# Substitutions in a minibinder for a PemK/MazF family toxin

The target is a type II toxin-antitoxin system PemK/MazF family toxin from Euryarchaeota.

Target sequence: MPMGRYVSGDVVLASVRIGGTGEWKVRPAVVVTAGENGSLLVCPVSSKPPSDTPSVPLSIDDFARGGLDLFQESYVLTAYPFTVRPAGVVAKKGSLLPETVAAIRGAVPAAHQPRERRSRRRR

Starting binder sequence: SVREYIYELLEIILAFGARLVEELPLYVRFRVEGDGVDELMEKLRDFYRRTEGNDDFYFDVERDGNTLYVSIASDADLIEEALREVLQ

Backbone model:
Amino acid sequence: MPMGRYVSGDVVLASVRIGGTGEWKVRPAVVVTAGENGSLLVCPVSSKPPSDTPSVPLSIDDFARGGLDLFQESYVLTAYPFTVRPAGVVAKKGSLLPETVAAIRGAVPAAHQPRERRSRRRR
Amino acid sequence: SVREYIYELLEIILAFGARLVEELPLYVRFRVEGDGVDELMEKLRDFYRRTEGNDDFYFDVERDGNTLYVSIASDADLIEEALREVLQ
Repeated sequence: MPMGRYVSGDVVLASVRIGGTGEWKVRPAVVVTAGENGSLLVCPVSSKPPSDTPSVPLSIDDFARGGLDLFQESYVLTAYPFTVRPAGVVAKKGSLLPETVAAIRGAVPAAHQPRERRSRRRR
Repeated sequence: SVREYIYELLEIILAFGARLVEELPLYVRFRVEGDGVDELMEKLRDFYRRTEGNDDFYFDVERDGNTLYVSIASDADLIEEALREVLQ
């Protein structure tokens, strides 16, 4: 599998487990960071705004390429990042504009922040 | 039920001449083109409102001019069953 198939800002459909229910579902997600081992840190996209956690609104105007014709406002759930292997990606739906990606990355808690900084300091 | 929703969605898009253009284990994508896409969008919006909140069923719509791409993702067994039923 080629390295770099998915990059920060890509919007994908992935098999995910949201909220710890034990069921796997196919849901849209935004790639926040693509690690060196191919693992993807993603944030799920929901049509329901969270009541008590941060999120970033998402609309078709945020897409640089492709996109979804969302029937209502959507939200990137930046409080719930999780890791997906490329094999868990079902489809690529588009890519977001850089300013939207920056807003999403800035809203993800620092504890989940990227391996890319640590990788740049490798000996 | 999720099966009934998948069958209803397929009936809606097939009535507008949808053609299967991508098939993966958990995912199918259909292409619809022509003068009826505005009407189809309205029907899909109504369908979405009736089915929102169901976590076991996902679909989306991508529009490019007079072409719509409708994608469905669900349990692999339900996808396979639905395709077998409607594509023969």

All structures and changes in binding described here are computed predictions, and none has been measured.

## 1. Y58F and A73I

With Y58F and A73I in the starting binder, our first template, predicted affinity falls sharply. In the template, strand residue Y58 rests on target L13 and P28, while A73 on another strand meets target V26. The new design has no reliable docking geometry, so the lost hydroxyl and the added bulk cannot be judged separately.

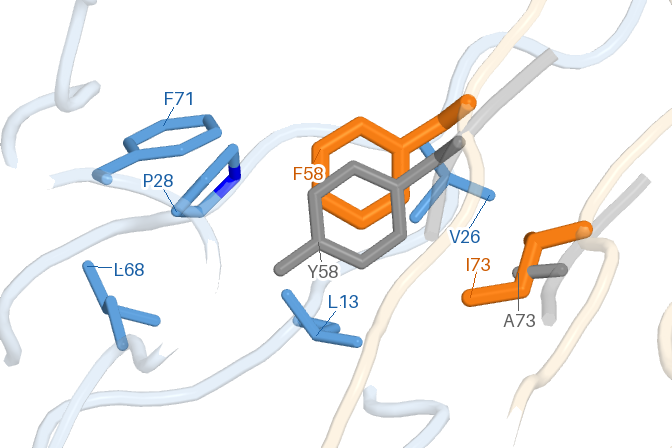
Y58F and A73I near target L13, V26 and P28, with old side chains gray, new ones orange and target residues blue. Dashes in these pictures mark polar contacts in a single prediction; some don't hold up in repeat predictions, and the text doesn't count them.

## 2. Y27N and E62F

Y27N with E62F is expected to give a much weaker binder. Strand residue Y27 lies against target L13, V90, A91 and K93 and hydrogen-bonds to that lysine, which also forms a salt bridge with binder E62. The binder can no longer be placed with confidence, perhaps because asparagine cannot cover the ring's largely nonpolar patch.

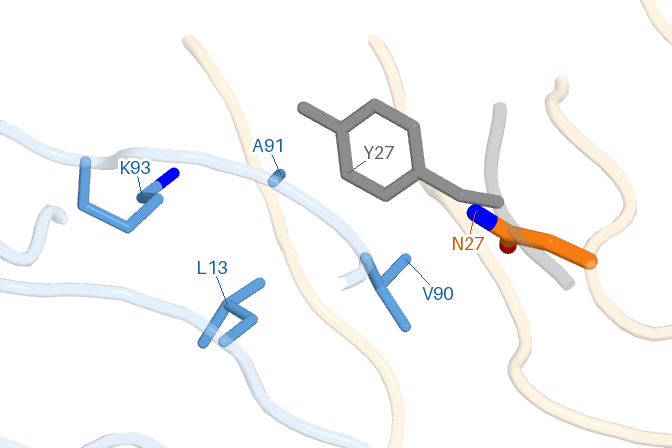
Y27N with target L13, V90, A91 and K93.

## 3. L26Q and D60Y

Predicted affinity falls steeply with L26Q and D60Y. Loop residue L26 only grazes target S15, whereas strand residue D60 contacts target L68 and pairs with K93. No dependable pose emerges; replacing that acid with a bulky, neutral ring is the likelier cause.

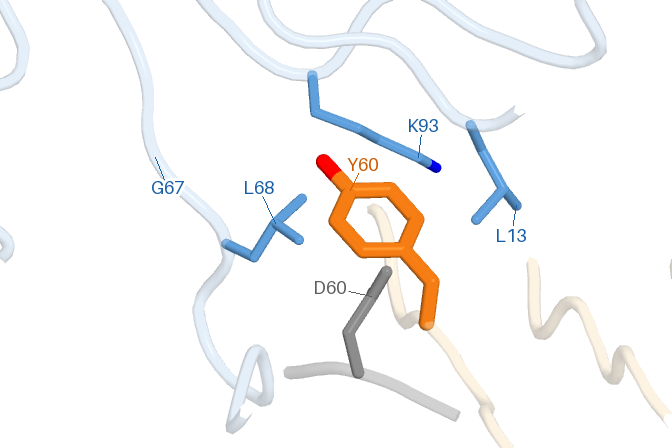
D60Y beside target L68 and K93.

## 4. Y27Q and Y48S

The design carrying Y27Q and Y48S is expected to be a weaker binder. Besides Y27, it gives up the helix tyrosine that lies against target F71 and Q72 and hydrogen-bonds to the latter. Its placement is uncertain, plausibly because both replacements offer less packing surface.

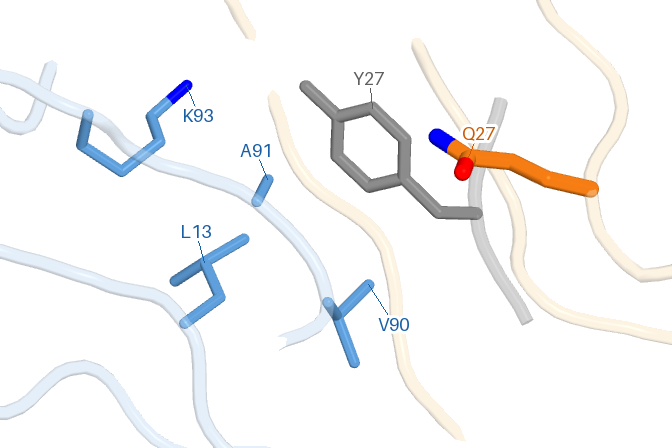
Y27Q facing target L13, V90, A91 and K93.

## 5. R45N and D56Y

R45N and D56Y lower predicted affinity. Helix position 45 still touches target F71. Loop residue D56 had a salt bridge to target K25, though near the like charge of E23, and tyrosine finds no lasting partner. Binder Y27 also loses target K93, so the cost may extend beyond the substituted sites.

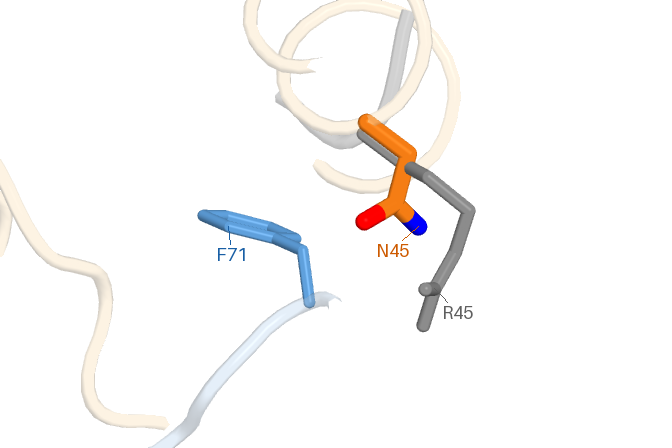
R45N next to target F71.

## 6. Y48R and A73M

After Y48R and A73M, predicted affinity falls. Arginine contacts target L70 instead of F71 and Q72, while methionine stays on target V26. The binder shifts, and its Y27 loses target L13, A91 and the hydrogen bond to K93, which may explain the decline.

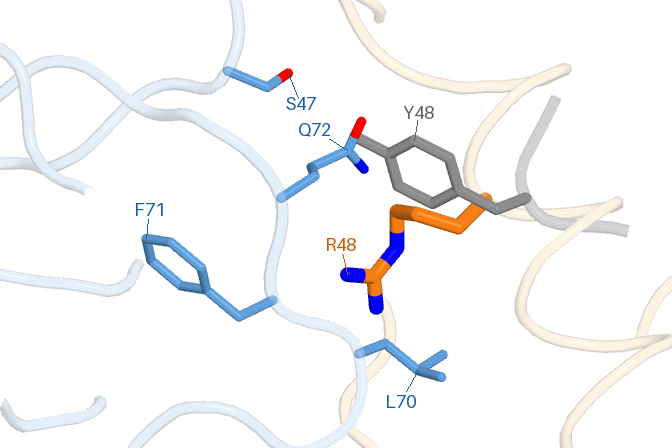
Y48R among target S47, L70, F71 and Q72.

## 7. L44H and Y58L

A far weaker binder is expected from L44H and Y58L. Helix residue L44 only brushes target F71, but Y58 covers target L13 and P28. Leucine may be a poor substitute for that flat ring, although no trustworthy pose is available to check.

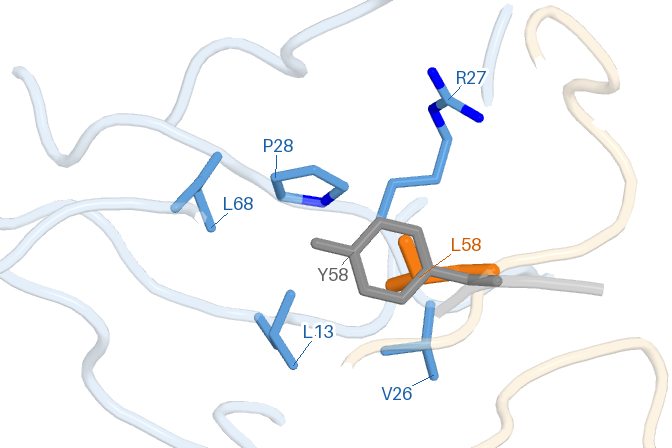
Y58L near target L13, V26 and P28.

## 8. Y27E and R45K

Y27E and R45K bring a large fall in predicted affinity, and the docking becomes unreliable. Lysine keeps the charge and much of the reach of R45, which touches target F71. Suspicion therefore rests more on placing a carboxylate against nonpolar target L13, V90 and A91, even with K93 nearby.

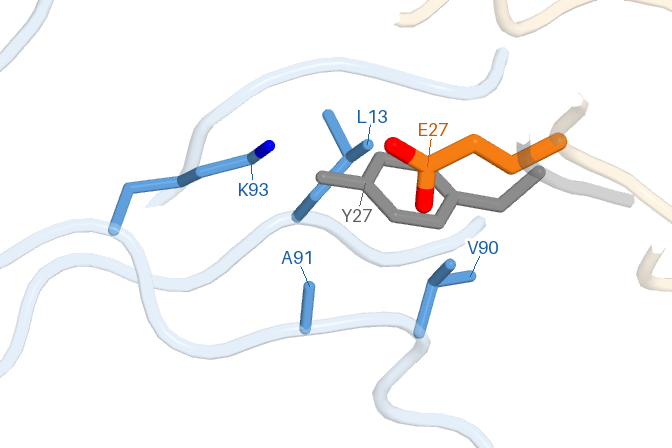
Y27E with target L13, V90, A91 and K93.

## 9. Y48V and D56L

With Y48V and D56L, predicted affinity is essentially unchanged. Valine still touches target Q72 but loses the hydrogen bond and the contact with F71; leucine gives up the salt bridge to target K25. These interactions may be dispensable, or losing the repulsion from target E23 may compensate. The starting binder remains the template.

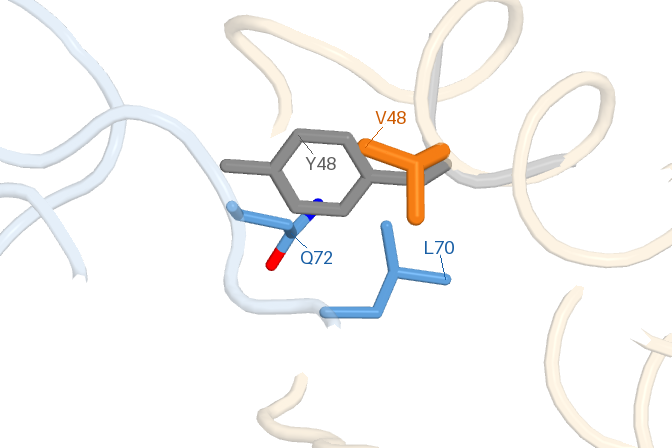
Y48V near target L70 and Q72, with the old binder overlaid on the new pose.

## 10. L26Q and E62Q

Predicted affinity rises sharply with L26Q and E62Q. Q26 reaches target V90. Q62 trades contact with target L68 and the K93 salt bridge for packing and a hydrogen bond at the backbone of target G67, a suitable partner for a neutral amide. Binder L24 and Y58 gain target A91 and V26, respectively, though some strand contacts are lost.

Neither substitution is isolated, but the presence of L26Q here points toward D60Y as the problem in design 3. This design becomes the template.

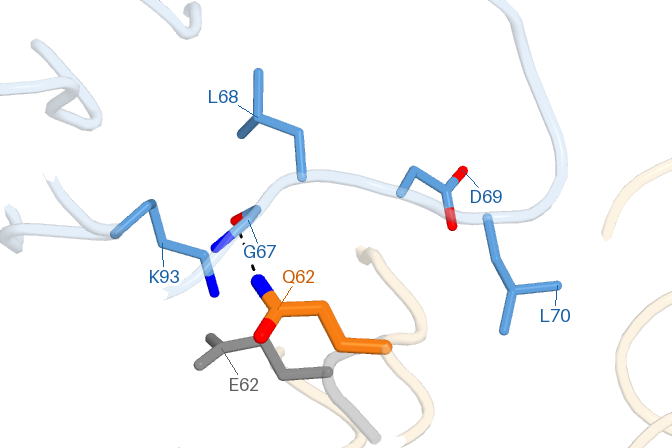
E62Q beside target G67, L68 and K93.

## 11. Y27Q and S71L

On the new template, Y27Q and S71L are expected to weaken binding greatly. Y27 and strand residue S71 both hydrogen-bond to target K93, which a leucine side chain cannot do. As with every other replacement of Y27, the binder has no well-defined placement.

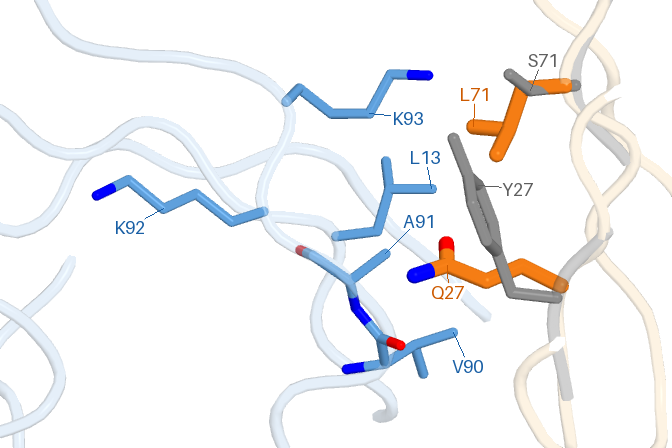
Y27Q and S71L near target L13, A91 and K93, with the variant overlaid on the earlier pose.

## 12. L44I and R45F

Predicted affinity falls with L44I and R45F. Both helix positions contact target F71 before and after, so the added ring brings no evident benefit. Binder L24 and Y58 lose target A91 and V26, suggesting a less favorable seating, although D60 regains target L68.

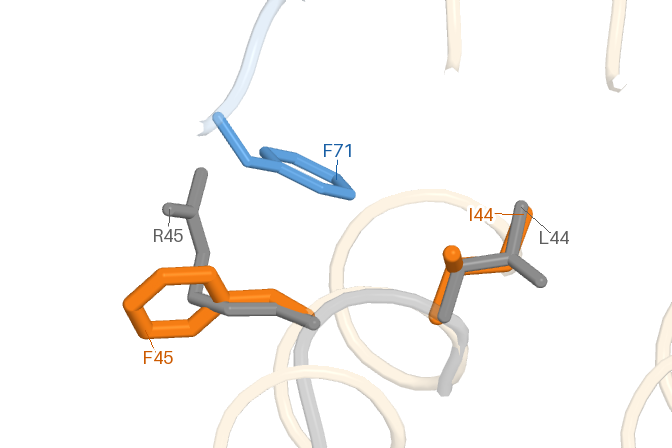
L44I and R45F against target F71.

## 13. R63F and A73Y

R63F plus A73Y is expected to be a much weaker binder. Strand residue R63 makes only glancing contact with target L70, while A73 sits against target V26. No credible pose results. All the larger residues tried at 73 accompany a decline, which suggests limited room there.

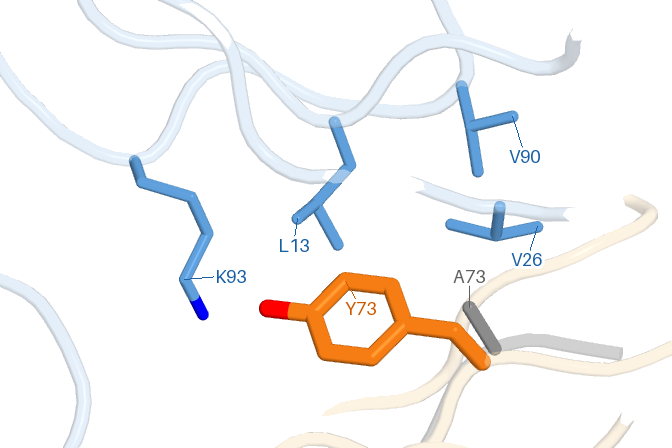
A73Y near target L13 and V26, with the variant overlaid on the earlier pose.

## 14. D55N and V61I

D55N and V61I reduce predicted affinity. Neutral asparagine loses the salt bridge that loop residue D55 makes with target K25. Strand residue I61 keeps the backbone hydrogen bonds to target D69 and L70 but stops packing against L70, and binder A73 leaves target V26. Lost charge and altered packing could both contribute.

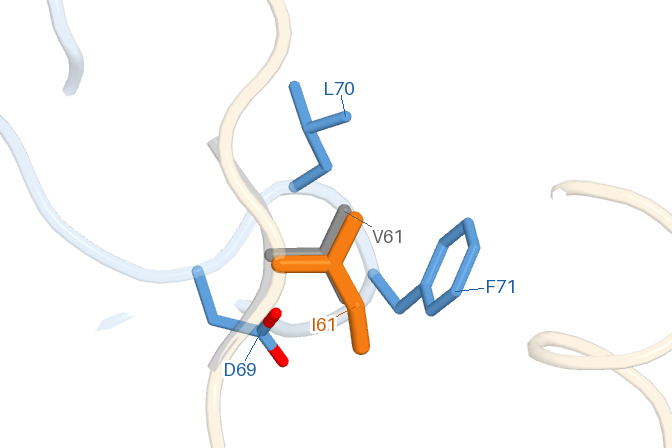
V61I alongside target D69, L70 and F71.

## 15. Y48M and Q62G

The design with Y48M and Q62G is expected to be a stronger binder. Flexible, nonpolar methionine spans target L70, F71 and Q72, with a backbone hydrogen bond to Q72. Glycine gives up the hydrogen bond to target G67.

The binder shifts, bringing its Q26, R45 and E52 onto target V26, L70 and Q72, respectively, while L44 and R45 leave target F71. Either substitution could enable this fit, and both pass into the template.

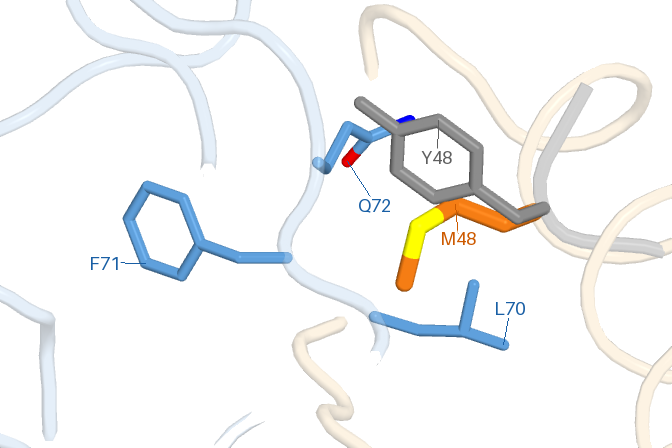
Y48M with target L70, F71 and Q72, the old binder overlaid on the new pose.

## 16. L44W and D55M

With L44W and D55M, predicted affinity falls a long way. In the template, D55 forms a salt bridge with target R27 and hydrogen bonds with target S46 and S47; methionine holds none of these. Tryptophan reaches target F71, but binder M41, R45 and M48 all lose target L70. Both the loop and the helix thus appear disrupted.

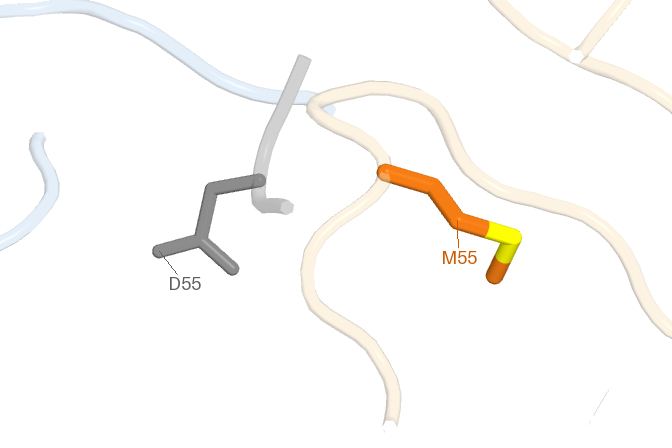
D55M, with the old binder overlaid on the new pose and no target residue close enough to draw.

## The final design

Design 15 is best overall and is expected to be a far stronger binder than the start, with a confidently modelled interface. Its net substitutions are L26Q, Y48M and E62G.

Final binder sequence: SVREYIYELLEIILAFGARLVEELPQYVRFRVEGDGVDELMEKLRDFMRRTEGNDDFYFDVGRDGNTLYVSIASDADLIEEALREVLQ

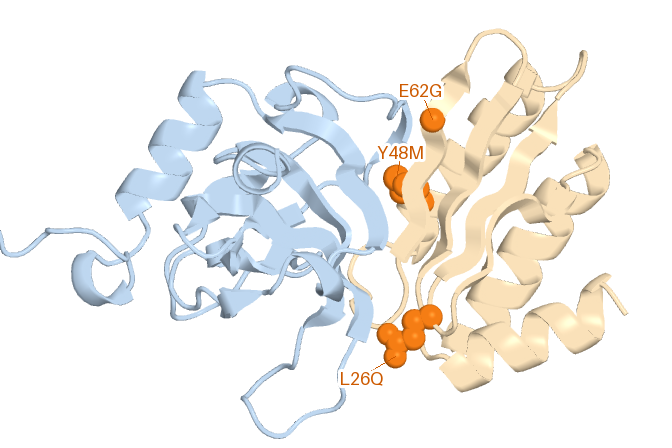
The final complex, with the target pale blue, the binder pale orange and side chains that differ from the start as orange spheres.

## What the target wants

Because substitutions come in pairs, these preferences are inferences. The predictions favor tyrosines at binder positions 27 and 58, covering target L13 with V90 and P28, respectively, and a small alanine at 73 against target V26. Binder M41, R45 and M48 gather around target L70, while the backbone of binder V61 pairs with target D69 and L70.

Among polar contacts, they favor binder D55 at target R27, S46 and S47, and binder D60 and S71 at target K93. Glutamine suits binder position 26, and 62 needs no acid: the improved designs carry glutamine or glycine there.

The predictions argue against smaller polar residues at binder position 27, replacing Y58, adding bulk at 73 and removing the charge at 55 or 60. Added aromatic rings at 44 or 45 bring no predicted gain, even when they reach target F71.